# Side-chain variants of a minibinder against an Endozoicomonas DUF924 protein

A tryptophan in a helix is the most distinctive residue of this site on the target, a DUF924 domain-containing protein from an unclassified Endozoicomonas. The site also includes a helical stretch bearing tyrosine and phenylalanine, and a loop with adjacent lysines.

Target sequence: MKSFQEVLGFWFEGEPLGNLQMSRWWKKSEAQDQQIRNQFADLPEAIESGECDEWLESAEGRLAAIIVLDQFPRNMFRGDPRSFQYDHTALTISRAGVELGQLDQLTELQQAFFVMPFMHSESLEDQERCVRLFESILGGAGDGYQQYLAGSLDFAVKHRDIVARFGRFPHRNSLLGRESTDEELSFLQQPGSSF

Starting sequence of the 90-residue minibinder: SLEDEVREAFEDYARRHAGKPEEDLGTLSVASLFMLLMQILEESGLSEDDKDEVFNDVLSGLFEVAEQENDKITFEKFFELYEDAVEKVQ

Backbone model:
Amino acid sequence: MKSFQEVLGFWFEGEPLGNLQMSRWWKKSEAQDQQIRNQFADLPEAIESGECDEWLESAEGRLAAIIVLDQFPRNMFRGDPRSFQYDHTALTISRAGVELGQLDQLTELQQAFFVMPFMHSESLEDQERCVRLFESILGGAGDGYQQYLAGSLDFAVKHRDIVARFGRFPHRNSLLGRESTDEELSFLQQPGSSF
Amino acid sequence: SLEDEVREAFEDYARRHAGKPEEDLGTLSVASLFMLLMQILEESGLSEDDKDEVFNDVLSGLFEVAEQENDKITFEKFFELYEDAVEKVQ
């Protein structure tokens, strides 16, 4: 199994907000999905089962655990409900780390991924917390990161507004086998209904 | 017009750095345009596959322009890349 330092070295490889980093985070790539499967496939279950609990003792170790549970399943299981299977645990780990004051020990870009599980929650309370967390991250951000993090805050607000309206993310309904309401079906035909 | 709407979004995004001493509202970095592009594509009405294709195509073009423009990309360059990419999927 890879160490938490190897997870962070992979995810934050390259110059901050450079081509490699931005492509790894946001560009869909089967080659990258395969790289994640090849290197890290054992980690989500290991963390879920408590085998890596020592990772949670540091801000960086906890960040790596969050990325493994919140981000890697979306690469490894693209188009499959298993993409979301660790979201609850990722959120639990993230919330505990925020309450322990670990967020302030990380860089601005690391902080954004540390709190990302809040953005994936279908709880309005978690969504409202997510907006406040991104506001705080943006308020403390260095000049080189403010434009990017302002965009991240905009996405947090959009996620919150959807959950405030529907109590869930309608774009997940088909994948999760959930029946959409008539209002959700109408919404899903509009621009901006999915992420 | 679409161009006017995207220009307003570009300039509004740049203004979100209001705390900066010397704001350059005429250009954005690739990282900022990444976030703006995601917002624009969400509002575009394109299919998910077309959004992915446009996103990847514009991204490649943005990094090429950034190498030549010291990571300061004008609205005109951004909109040209976006418009060309959208035309390819239609």

Nothing here has been tested at the bench, and all structures and effects on binding are computed. Each variant makes one change to the parent sequence, meaning the best design up to that point.

1. There is reason to expect that M to E at position 35 makes binding to the target far weaker. In helix 2 of the binder, M35 rests against target Y148, G151, S152 and F155. The variant cannot be placed on the target with confidence, plausibly because burying a charge on this largely nonpolar patch is costly. M35 stays.

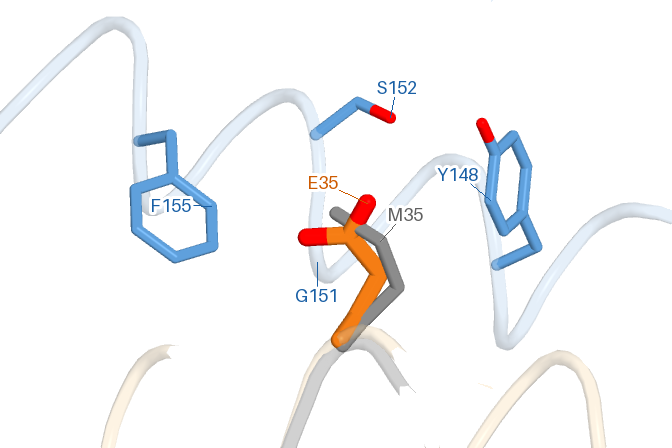
M to E at position 35, overlaid on the parent's pose, with the old side chain gray, the new one orange and target Y148, G151, S152 and F155 blue. Here and below, any dashes link polar atoms that lie close in one sampled model; the discussion ignores those that don't recur across predictions.

2. In the model, E to Q at position 48 renders the binder no more or less sticky toward the target. Either side chain in helix 3 only grazes target S194, so the charge seems to matter little. The change is not kept.

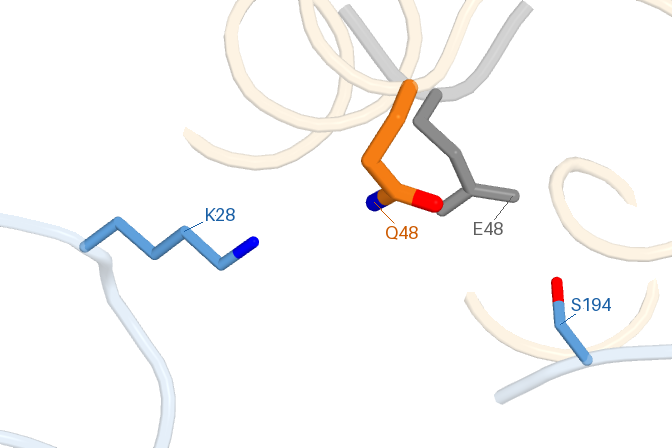
E to Q at position 48, with target K28 and S194.

3. Once S to D at position 60 is in place, the binder is predicted to bind more tightly. S60, in helix 3, hardly reaches target K27, whereas aspartate forms a salt bridge with it. This charge pairing probably explains the gain, which comes despite the loss of a hydrogen bond from binder Y13 to the backbone of target G151. D60 enters the parent sequence.

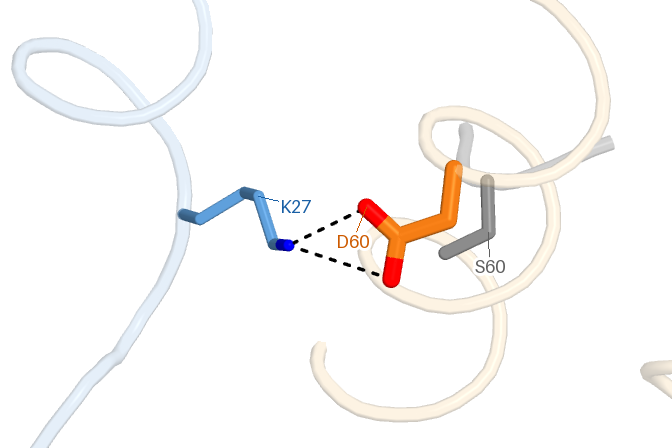
S to D at position 60, with target K27.

4. In this binder, M to G at position 38 does not appreciably alter predicted binding. M38, in helix 2, lies against target F155, while glycine makes no lasting contact. Binder H17 and S32 also stop packing against target Q147. The contacts do not explain why these losses are tolerated, and M38 is retained.

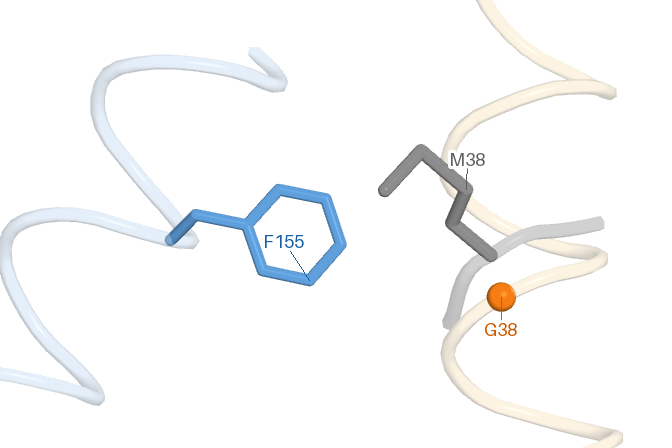
M to G at position 38, with target F155.

5. F to R at position 63 can be expected to make binding weaker. F63, in helix 3, covers target G18, N19 and M22. Arginine keeps the N19 contact and hydrogen-bonds to target S23, but brings a positive charge near target K27. Lost packing and repulsion may both contribute, and the change is dropped.

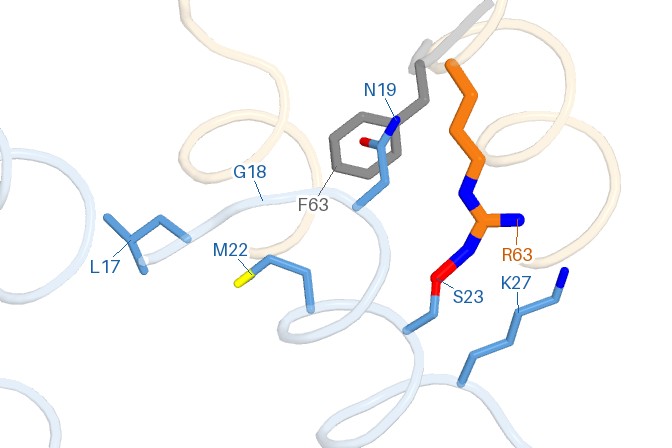
F to R at position 63, with target L17, G18, N19, M22, S23 and K27.

6. As modelled, F to M at position 34 renders the binder stickier toward the target. Both side chains reach from helix 2 to target M22, W26 and Y148. Elsewhere, binder Y13 gains a hydrogen bond to the backbone of target Q147, and binder H17 meets target A150. The flexible methionine may let helix 1 settle more favorably. M34 is carried forward.

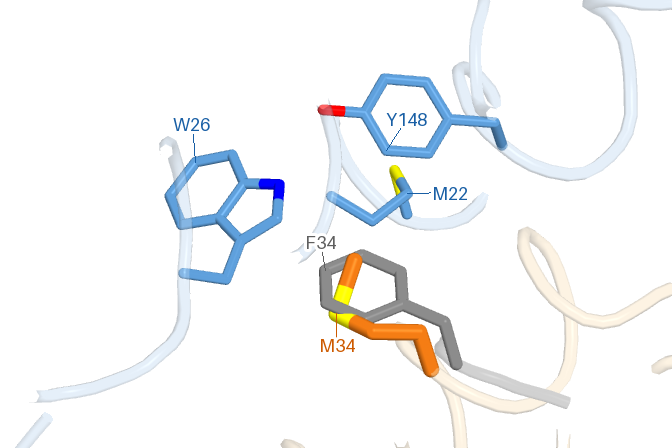
F to M at position 34, with target M22, W26 and Y148.

7. With F to L at position 63 in place, the binder is predicted to bind more loosely. Leucine touches target N19 but loses G18 and M22, as arginine does. Since leucine is uncharged, the shared loss suggests that the ring's broad coverage is what matters here. F63 stays.

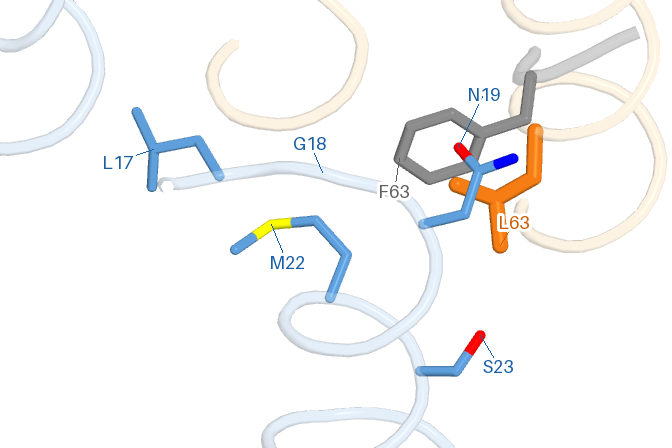
F to L at position 63, with target L17, G18, N19, M22 and S23.

8. In this binder, A to L at position 31 sharply reduces predicted binding. The small A31 in helix 2 fits against target L17 and Y148, whereas leucine meets W26, G151 and S152 instead. Binder M35 loses target S152, and binder Q39 loses target F155. The extra bulk appears to force a shift in the binder's pose, and A31 is retained.

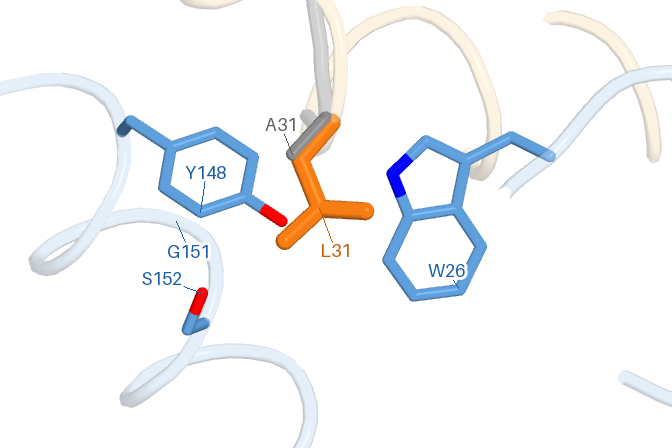
A to L at position 31, with the parent overlaid on the variant's pose and target W26, Y148, G151 and S152 drawn.

9. There is reason to expect that S to D at position 32 makes binding much weaker. S32, in helix 2, hydrogen-bonds to target Q147. Aspartate still touches Q147 but bonds to the backbone of target Y148 instead. A charged group is probably harder to accommodate here than a small neutral hydroxyl. The change is set aside.

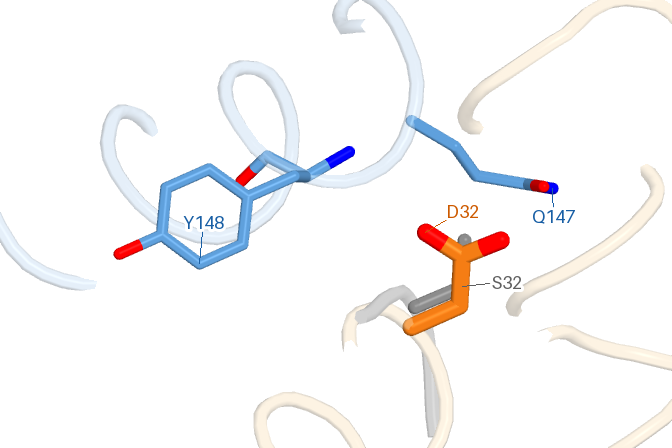
S to D at position 32, with target Q147 and Y148.

10. In the model, M to F at position 35 makes the binder stickier toward the target. Phenylalanine keeps target Y148, G151 and S152 and exchanges F155 for W26, which binder M38 now also touches. Although some contacts lapse elsewhere, a flat nonpolar ring seems to suit this aromatic patch, consistent with the poor result for glutamate. F35 joins the parent sequence.

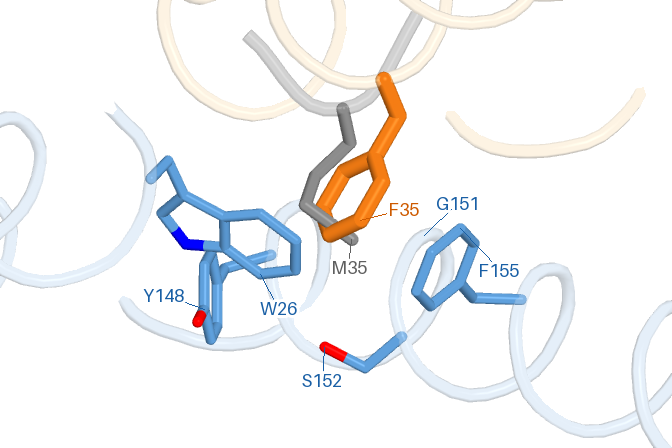
M to F at position 35, with target W26, Y148, G151, S152 and F155.

11. Once D to E at position 12 is made, the binder is expected to bind about as before. Neither acid holds a contact with the target from this position in helix 1, so the added length presumably has little to act on. D12 remains.

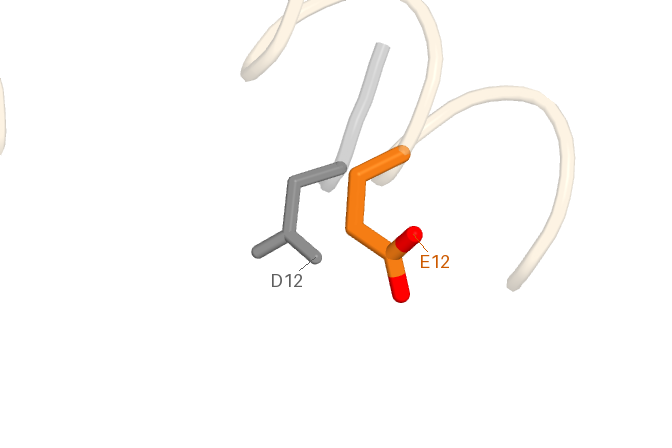
D to E at position 12, with no target residue near enough to draw.

12. In this binder, M to F at position 38 leaves computed binding essentially unaltered. Both residues lie against target W26 and F155. Together with the glycine result, this suggests that the side chain here contributes little despite touching the aromatic patch. The parent sequence keeps M38.

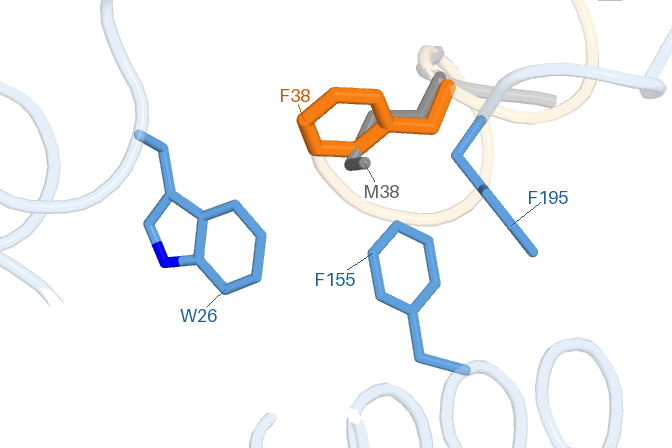
M to F at position 38, with target W26, F155 and F195.

13. H to I at position 17 can be expected to make binding stronger. In helix 1, H17 rests against target D154, and isoleucine adds A150, whose methyl group is a natural partner for a nonpolar side chain. Binder F35 also gains target F155, and binder E42 touches and hydrogen-bonds to target S194, so the benefit may be spread across the interface. I17 is carried forward.

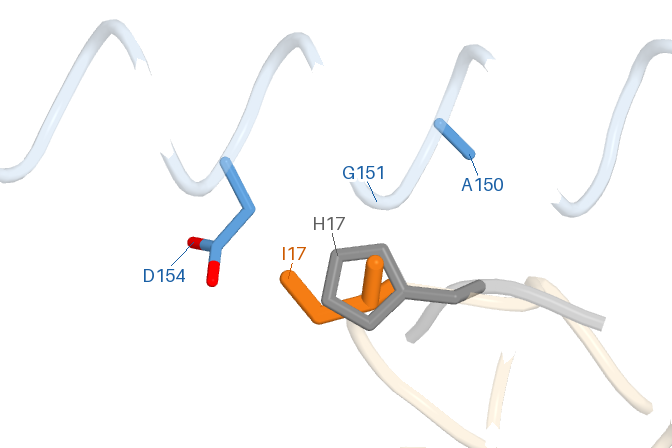
H to I at position 17, with target A150, G151 and D154.

14. As modelled, S to T at position 29 leaves the binder about as sticky as before. S29, in a binder loop, only brushes target Q147. Threonine makes fuller contact, but apparently adds too little to matter, and the change is not kept.

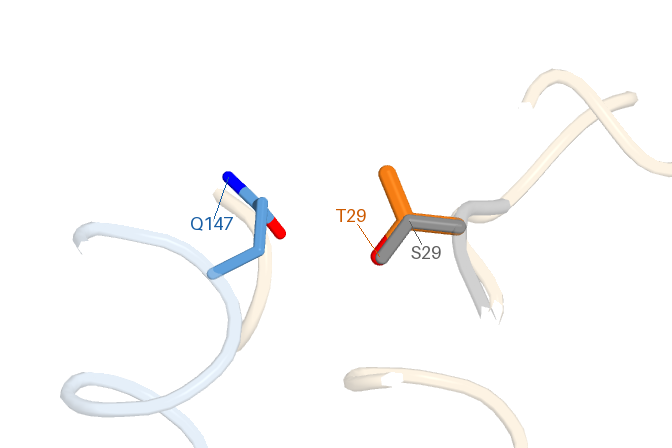
S to T at position 29, with target Q147.

15. With E to D at position 43 in place, the binder is predicted to hold the target much as before. Either acid in helix 2 lies against target P191, so this contact does not seem to need the longer side chain. E43 stays.

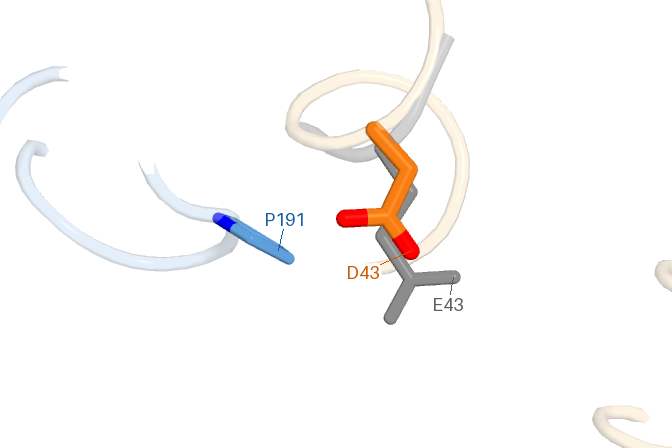
E to D at position 43, with target P191.

16. In this binder, E to D at position 48 has no clear effect on predicted binding. The shorter side chain gives up a marginal contact with target S194. As with glutamine, the result suggests a peripheral position, and E48 is retained.

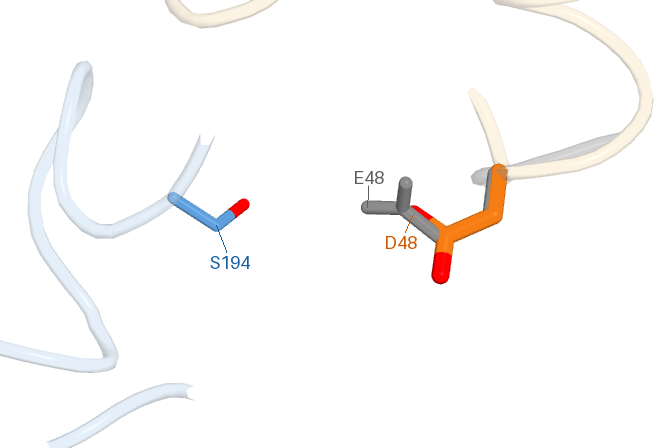
E to D at position 48, with target S194.

The best design overall is variant 13, which combines H to I at position 17, F to M at position 34, M to F at position 35 and S to D at position 60. It is predicted to bind far better than the starting design, and its interface is modelled with confidence.

Final sequence: SLEDEVREAFEDYARRIAGKPEEDLGTLSVASLMFLLMQILEESGLSEDDKDEVFNDVLDGLFEVAEQENDKITFEKFFELYEDAVEKVQ

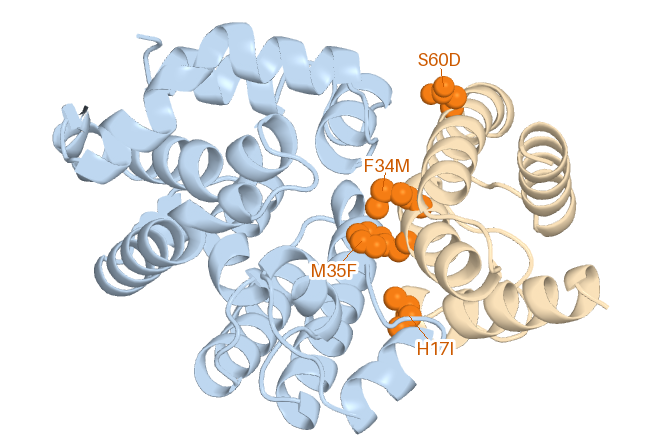
The whole final complex, with the target pale blue, the binder pale orange and side chains that differ from the start as orange spheres.

The predictions favor a binder whose helix 2 lays nonpolar side chains across target M22, W26, Y148 and F155. Among the residues tried, phenylalanine is preferred at binder position 35 and methionine at 34, beside a small alanine at 31 and a neutral serine at 32 that hydrogen-bonds to target Q147. Around this core, they favor a branched nonpolar residue at binder position 17 against target A150, an acid at position 60 paired with target K27, and an aromatic ring at position 63 over target G18, N19 and M22. Salt bridges from binder R16 to target D154 and from binder D52 to target K28 are also present, though no variant tests them.

Binder positions 12, 29, 38, 43 and 48 tolerate the changes tried. The predictions weigh most heavily against a negative charge at 32 or 35 and added bulk at 31, and they also disfavor replacing the ring at 63 with leucine or arginine.